Designing a Minibinder for a Bacterial GIY-YIG Protein

The target is a bacterial GIY-YIG domain-containing protein, of which this sequence may be one domain: MELSYVYILRCSDGTYYTGVASNLEKRLVDHQMGEDPKSYTAKRRPVELVWYSEFSDITIAISKEKQIKNWSKFKKEALIAGRYSDLPNLAKKKFN

Its site consists of a beta strand and the neighboring helices and loops. The binder is a 92-residue minibinder that starts as: MRIRYLMSMPFRDGDERLRIVLGLAEVDDGFRLGYVVTERDRRFDERALLEAFERAGDDGPEATADRVRAEFRDRPFVLEEIDELVALARRR

In silico complex, binder last:
């Protein structure tokens, strides 16, 4: 089946990039190669994939990507670490 | 049986880095909810998820959701995703 991926990259400057893709492996190669040299990640290579979720519904994936993209560095780090109990705002169904 | 919705996310159990895959499959007169726990970096395995639907049987999405809620009660992000899948099943 076709899947969509929401993912987080850790950039070389310690910042995070959130994206959505239908082909995660190709998208990671594109990021590392600097496919778009003006992009946020091309200027901050190397990048590391630190988290991803898989979705069968692209619309849900896009919605989740928009939510996570706007999260603070602290929330993204807690998500990456898998320490959900450190994120009470997630538990209250208000991710923004 | 056809998988209509799927989502996955990583989680930790002590030192183990794992991934839960939640799925909703369409059957003759409703849905089955199933889940699989794998290694964090393991690629999606549709066969494993289909086998989980067979193990769940015809108990319905609520029974499986109750099992997930019991097993993952200290992981609210998983609980939110299971609630979303149950809601999708009810719209039919």
């Amino acid at each position: 089946m076709e899947l969509s991926y929401v993912y987080i990259l850790r950039c070389s400057d310690g910042t995070y990039y959130t994206g959505v893709a239908s082909n995660l492996e190709k998208r990671l190669v594109d990021h590392q190669m600097g496919e778009d040299p003006k992009s946020y990640t091309a200027k901050r290579r190397p990048v590391e994939l630190v988290w991803y979720s898989e979705f069968s519904d692209i619309t849900i994936a896009i919605s989740k990507e928009k939510q996570i993209k706007n999260w603070s560095k602290f929330k993204k780090e807690a998500l990456i670490a898998g320490r959900y109990s450190d994120l009470p705002n997630l538990a209250k169904k208000k991710f923004n | 049986m056809r998988i209509r919705y799927l989502m996955s996310m990583p989680f930790r159990d002590g030192d183990e880095r794992l991934r839960i895959v939640l799925g909703l499959a369409e059957v003759d007169d409703g849905f089955r909810l199933g889940y699989v726990v794998t290694e964090r970096d393991r690629r999606f395995d549709e066969r494993a998820l289909l086998e989980a639907f067979e193990r769940a049987g015809d108990d319905g999405p609520e029974a499986t959701a109750d099992r997930v809620r019991a097993e993952f009660r200290d992981r609210p992000f998983v609980l939110e995703e299971i609630d979303e899948l149950v809601a999708l099943a009810r719209r039919r």

All the structures and binding effects described here are predicted by computation, and none has been measured. Each design is compared with the parent sequence, the best one so far, and its mutations are kept only if it ranks higher. Mutated residues always belong to the binder.

What happens with Leu6Ser, Met7His and Arg40Val together? In the binder's first strand, Leu6 rests against target Glu54 and makes backbone hydrogen bonds to target Ser56, while Met7 lies against target Phe55. Loop residue Arg40 hydrogen-bonds to the backbone of target Val50. The design ranks far lower, and no reliable binding arrangement emerges. Losing two hydrophobic side chains probably unsettles the strand, though Arg40Val may contribute.

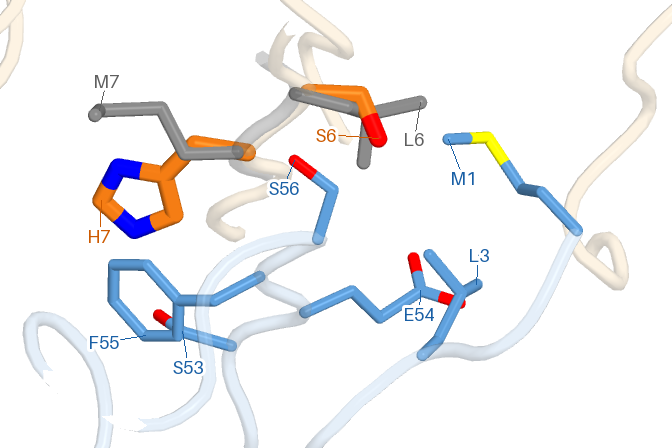
Leu6Ser and Met7His laid onto the parent's pose near target Glu54, Phe55 and Ser56, with old side chains gray, new ones orange and target residues blue. In every panel, a dashed line is a polar contact in that particular model; the text follows the consensus of the predictions, so the two can differ.

How does Leu6Asn fare alongside Glu80Trp? Leu6 pairs with target Ser56, and Glu80, in the binder's third helix, only grazes target Lys64 and Leu90. The predicted effect is strongly negative, and the binder cannot be placed with confidence. Asparagine generally suits strands poorly, which may matter here, as may the bulk of tryptophan.

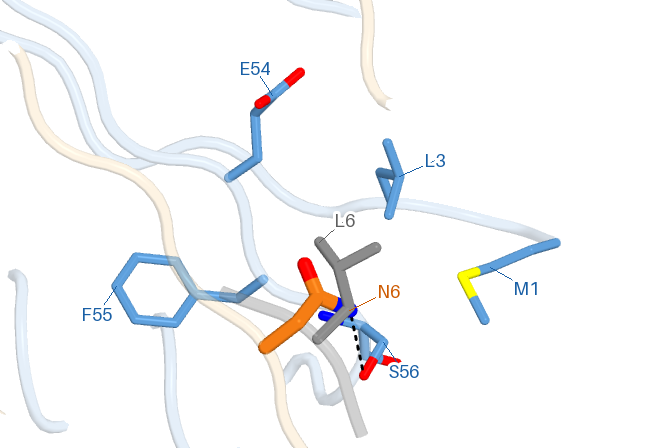
Leu6Asn beside target Met1, Leu3, Glu54 and Ser56.

What about Met7Glu with Pro10Val? Met7 meets target Phe55, while Pro10, further along the strand, sits against target Trp51 and hydrogen-bonds through its backbone to target Tyr84. The pair is predicted to diminish binding and yields no dependable pose. A charge may be unwelcome beside the phenylalanine ring, but the two mutations cannot be judged separately.

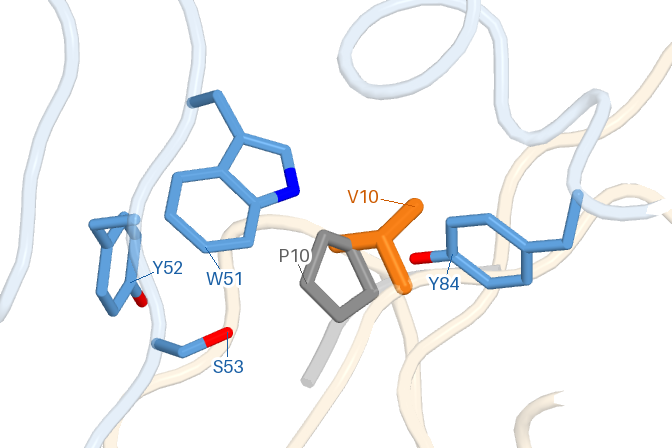
Pro10Val near target Trp51, Tyr52 and Tyr84.

Where do Arg19Leu and Pro76Glu take the design? Arg19, in the second strand, lies against target Tyr52 and hydrogen-bonds to its backbone. Pro76, in the third helix, contacts target Tyr84 and Ala91. The design ranks far lower, with its placement uncertain. Leucine's side chain cannot hydrogen-bond, and glutamate puts a charge where a small nonpolar ring fitted, so either could be responsible.

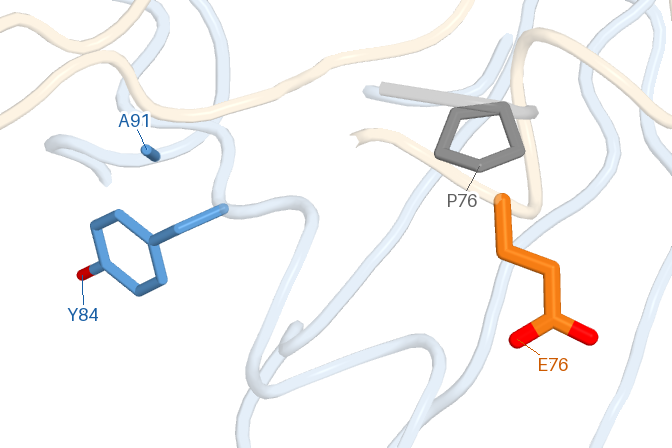
Pro76Glu beside target Tyr84 and Ala91.

What follows from Leu6Glu, Leu22Ala and Ala48Arg? Leu6 touches target Glu54, whereas Leu22 in the second strand and Ala48 in the first helix have no lasting target contact. The predicted effect is strongly negative, and no convincing complex forms. Glu6 might repel target Glu54, and shortening Leu22 might loosen the binder's own fold.

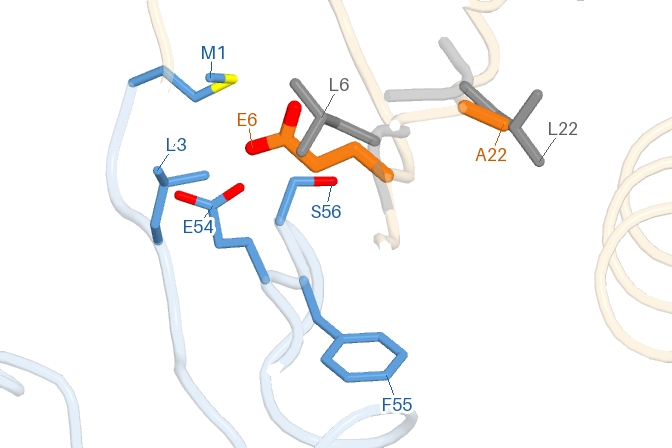
Leu6Glu and Leu22Ala, with target Glu54, Phe55 and Ser56.

And if Arg19Leu comes with Leu88Asp? Arg19 engages target Tyr52, and Leu88, in the third helix, just brushes target Ile60. This combination is predicted to diminish binding greatly, leaving no trustworthy pose. A second setback with Arg19Leu suggests that the arginine matters, although aspartate is also a poor partner for isoleucine.

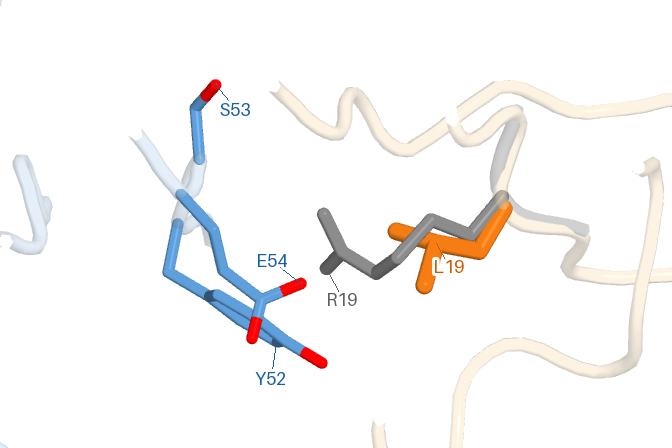
Arg19Leu near target Tyr52, Ser53 and Glu54.

How do Tyr5Gln, Arg43Asn and Glu80Tyr compare with the parent sequence? Tyr5, in the first strand, skims target Ser56 and Asp57, loop residue Arg43 forms a salt bridge with target Glu25, and Glu80 grazes target Lys64 and Leu90. The design ranks lower and has no clear placement. The old contacts do not reveal which mutation is responsible.

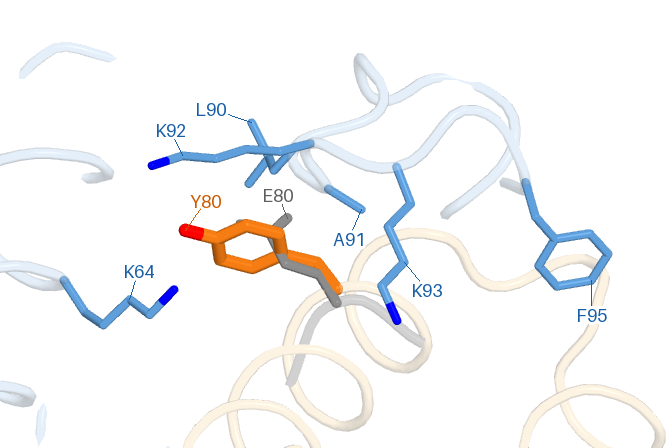
Glu80Tyr near target Lys64, Leu90 and Ala91.

What do Ser8Tyr and Asp41Leu do? Ser8, in the first strand, hydrogen-bonds to target Ser53 and to both the backbone and side chain of target Glu54. Loop residue Asp41 lightly touches target Tyr52. The predicted effect is strongly negative, with no reliable pose. Tyrosine is probably too large for a place where serine fits closely between the paired strands, though Asp41Leu may add to the cost.

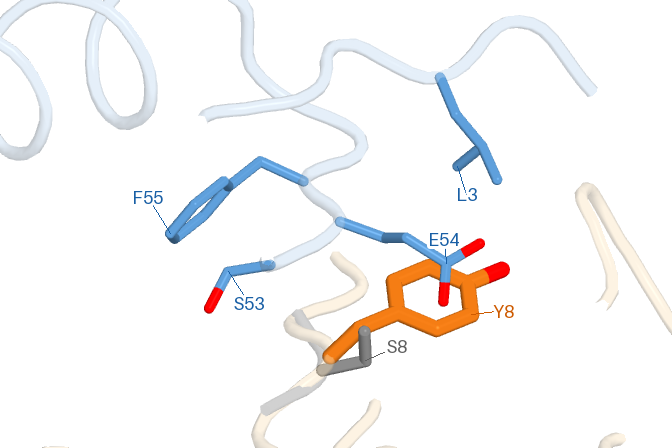
Ser8Tyr laid onto the parent's pose, with target Ser53, Glu54 and Phe55.

What if Met9Phe and Pro10Tyr put two aromatic rings on that strand? Met9 has only glancing contact with target Tyr52, Ser53 and Tyr84, while Pro10 meets target Trp51 and Tyr84. The design ranks far lower and cannot be positioned reliably. The new rings may crowd a target surface that is already full of aromatic side chains.

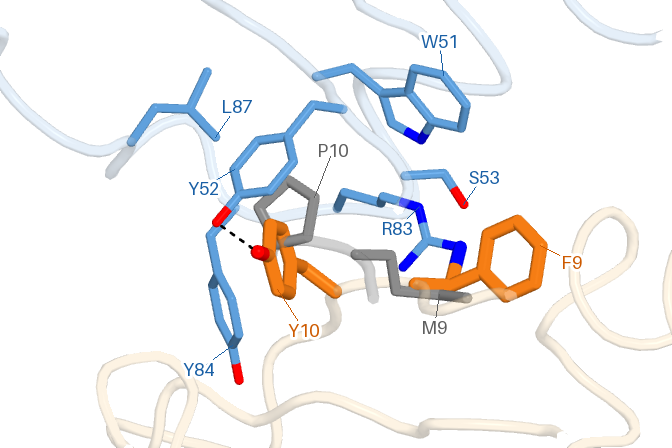
Met9Phe and Pro10Tyr among target Trp51, Tyr52 and Tyr84.

What comes of Tyr5His, Arg43Pro and Arg75His? Tyr5 skims target Ser56 and Asp57, Arg43 pairs with target Glu25, and loop residue Arg75 leans on target Tyr84. The predicted effect is positive, and this becomes the parent sequence. His5 now rests against target Ile60, Pro43 has no lasting target contact, and His75 grazes target Gly82 and Arg83. Binder Pro10 loses its hydrogen bond to target Tyr84. The Ile60 contact may help, though the credit cannot be divided, and the Glu25 salt bridge appears dispensable.

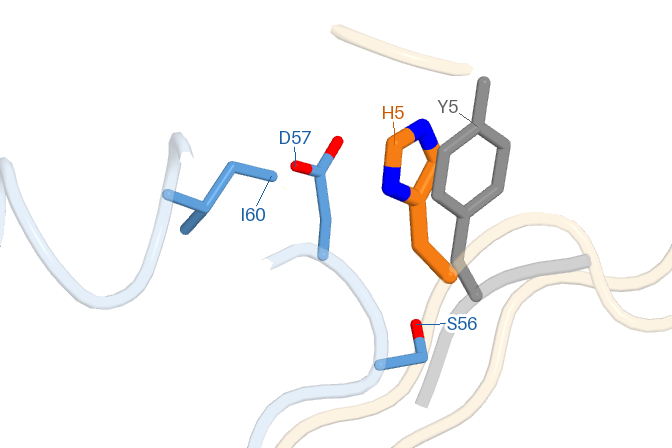
Tyr5His beside target Ser56, Asp57 and Ile60.

How does this parent sequence respond to Phe11Ala and Leu88Gly? Here Phe11, in the first strand, only brushes target Gly82, and Leu88 has no persistent target contact. The design ranks far lower. The binder shifts and Ala11 grazes target Tyr84. Some contacts form, but binder Arg19 loses its hydrogen bond to target Tyr52, and binder Phe44 and Phe77 leave target Met1 and Tyr84, respectively. Removing two large side chains may undermine the binder's shape, especially with glycine in a helix.

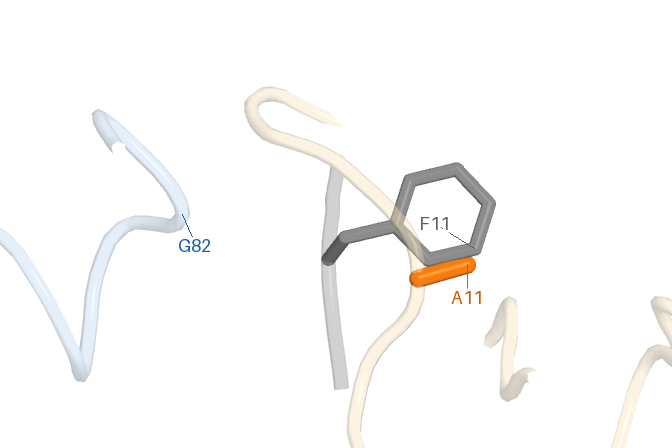
Phe11Ala near target Gly82.

What is the effect of Glu81Lys with Leu88Val? In the third helix, Glu81 forms a salt bridge with target Lys64, while Leu88 holds no steady contact. The pair is predicted to diminish binding greatly. The pose moves, Lys81 sits close to target Lys64, and Val88 stays off the target. Repulsion between the lysines is a likely cause, and valine's poor fit in helices may add to it.

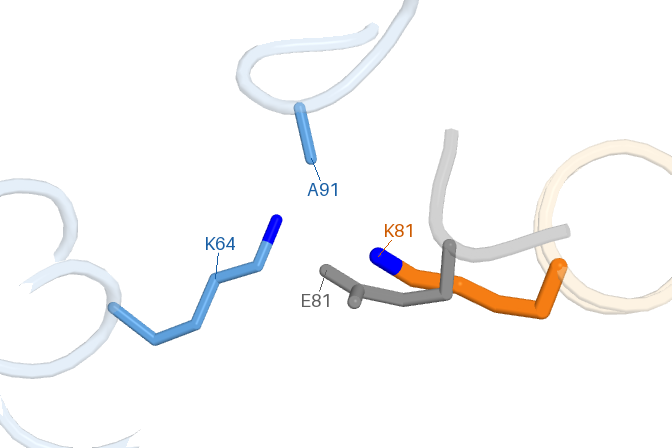
Glu81Lys with target Lys64 and Ala91.

Where does a design with Phe44Ala and Glu80Asp land? Loop residue Phe44 covers target Met1 and Leu3, and Glu80 now has no regular target partner. It ranks lower. Ala44 makes a backbone hydrogen bond to target Glu54, Asp80 grazes target Leu90 and Lys94, and binder Pro10, Phe11 and His75 gain contacts with target Tyr84. These gains may not repay the lost hydrophobic cover.

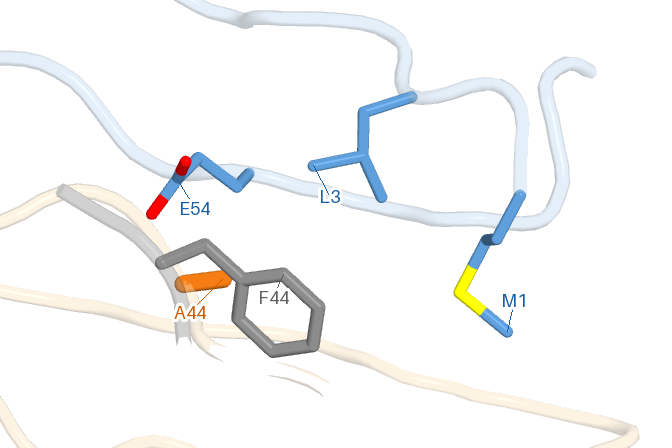
Phe44Ala near target Met1, Leu3 and Glu54.

And one with Leu6Val and Phe44Ile? Leu6 now lies against target Met1 and Ser56, and Phe44 against target Met1 and Leu3. These mutations are predicted to boost binding, and both join the parent sequence. Val6 keeps those contacts and the backbone hydrogen bonds to target Ser56, while Ile44 meets target Leu3 and Glu54. Binder His75 settles against target Tyr84, and binder Ile3 leaves target Met1. Valine is hydrophobic and favors strands, which could set it apart from serine, asparagine and glutamate, and isoleucine retains bulk that alanine lacks. Either mutation may supply the gain.

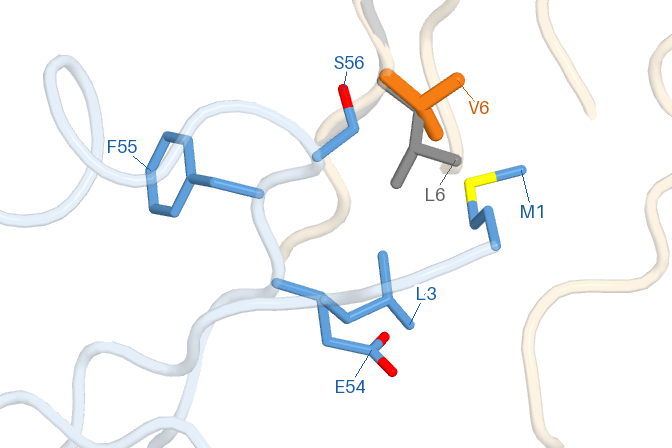
Leu6Val beside target Met1, Glu54 and Ser56.

What should we expect from Phe31Leu and Leu85Ile? Neither Phe31, in the third strand, nor Leu85, in the third helix, keeps contact with the target. The design ranks higher and becomes the parent sequence. The new residues also stay off the target, but the pose shifts. Binder Met9 reaches target Trp51 and binder Leu88 reaches target Ile60, while binder Ser8 loses its bond to target Ser53 and binder Arg19 leaves target Tyr52. Repacking within the binder may present its hydrophobic face better.

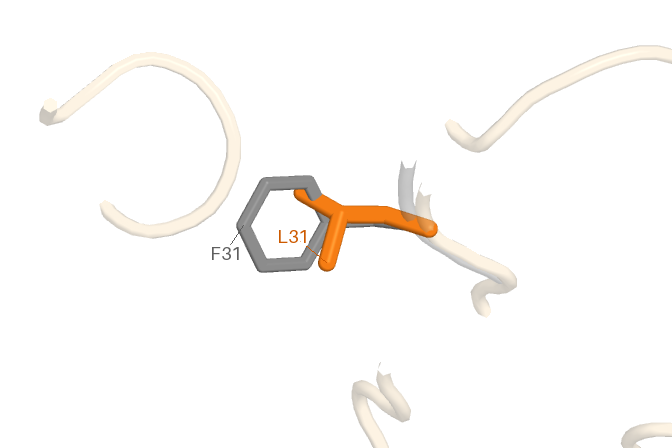
Phe31Leu with the old binder laid onto the new pose and no target residue near enough to draw.

How about Arg55Tyr with Phe72Gln? Arg55, in the first helix, has no lasting target contact, while Phe72, in the second, rests on target Leu90. The predicted effect is strongly negative, and the binder's placement becomes uncertain. Polar glutamine probably cannot replace an aromatic ring against leucine, though Arg55Tyr could also disturb the fold.

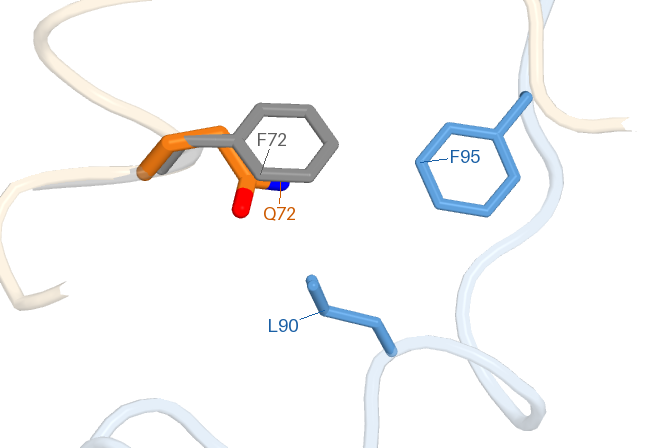
Phe72Gln laid onto the parent's pose, with target Leu90 and Phe95.

What changes with Asp13Glu and Asp41Ser? Asp13, in the first strand, skims target Pro88, Leu90 and Ala91, and Asp41 now lies against target Tyr52 and hydrogen-bonds to it. The design ranks far lower. In a shifted pose, Glu13 meets target Gly82 and Arg83, bonding backbone to backbone with the glycine, while Ser41 only brushes target Tyr52 and Glu54. Binder Arg19 returns to target Tyr52, but binder Ser8 loses a bond to target Glu54, and binder Met9 and Phe77 leave target Trp51 and Trp71, respectively. The new contacts seem to displace more valuable ones.

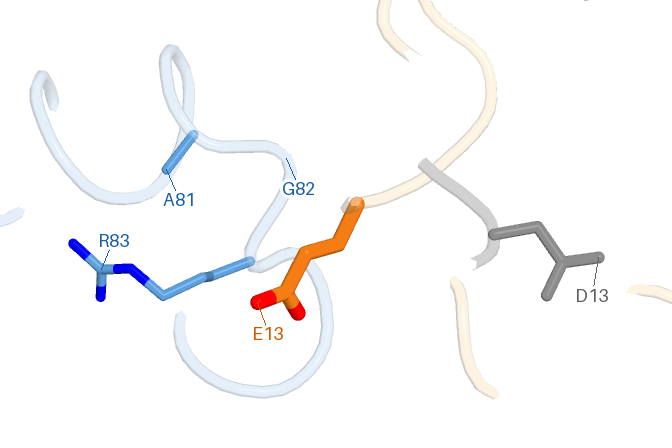
Asp13Glu near target Ala81, Gly82 and Arg83, with the old binder laid onto the new pose.

How do Phe11Glu and Val37Met fare? Phe11 now sits against target Leu90, and Val37, in the third strand, grazes target Phe95. They are predicted to diminish binding greatly. The binder moves, leaving Glu11 faintly touching target Tyr84 and Met37 without a steady partner. Binder Asp13 gains target Ala81 and Gly82, but binder Met9 and Asp41 lose target Trp51 and Tyr52, respectively. As with alanine at position 11, losing the ring may unseat the interface.

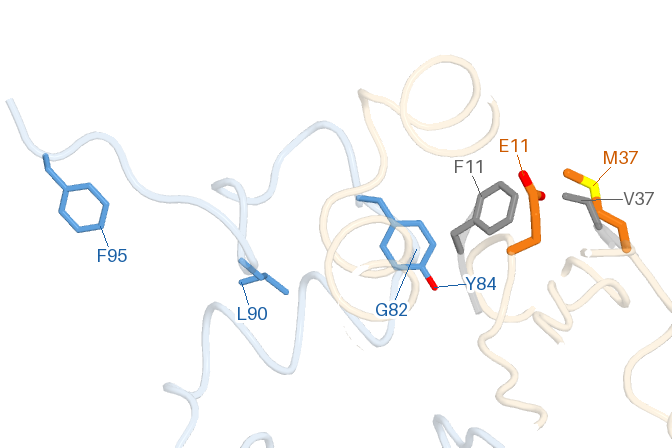
Phe11Glu and Val37Met, with target Tyr84, Leu90 and Phe95.

The best design ranks far higher than the start and has a confidently predicted interface. It carries Tyr5His, Leu6Val, Phe31Leu, Arg43Pro, Phe44Ile, Arg75His and Leu85Ile: MRIRHVMSMPFRDGDERLRIVLGLAEVDDGLRLGYVVTERDRPIDERALLEAFERAGDDGPEATADRVRAEFRDHPFVLEEIDEIVALARRR

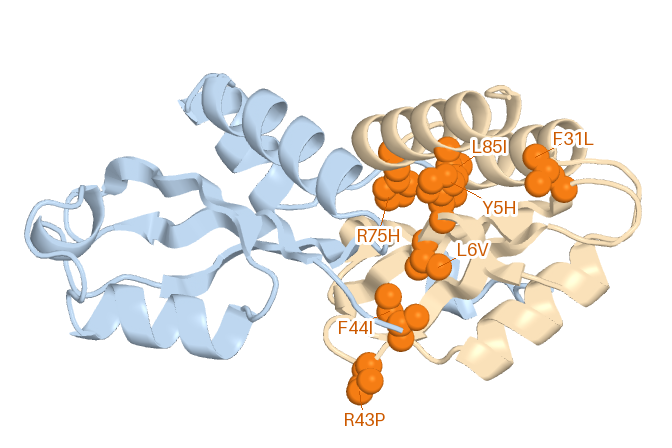
The final complex, with the target pale blue, the binder pale orange and side chains that differ from the start as orange spheres.

What, then, does this target want? The predictions favor a binder strand that pairs with the backbone of target Glu54 and Ser56. That strand has a hydrophobic residue such as valine at position 6, a small hydrogen-bonding serine at 8, and nonpolar Met7, Met9 and Pro10 against target Phe55, Ile60 and Trp51.

Around it, the predictions favor hydrophobic cover: binder Ile44 on target Leu3, binder Phe11 and Phe72 on target Leu90, binder Phe77 against target Trp71 and Leu79, and binder Leu88 on target Ile60. Polar links complete the modelled interface, with binder Asp41 and His75 hydrogen-bonding to target Tyr52 and Ser85, and binder Arg19 and Glu84 forming salt bridges with target Glu54 and Lys64, respectively.

Because the mutations come in groups, lessons about single positions remain inferences. With that caution, the predictions favor exploring conservative hydrophobic swaps away from the interface, while avoiding polar residues at binder positions 6 and 7, aromatic rings at 8 through 10, a large loss of hydrophobic bulk at 11, 44, 72 or 88, and positive charge facing target Lys64.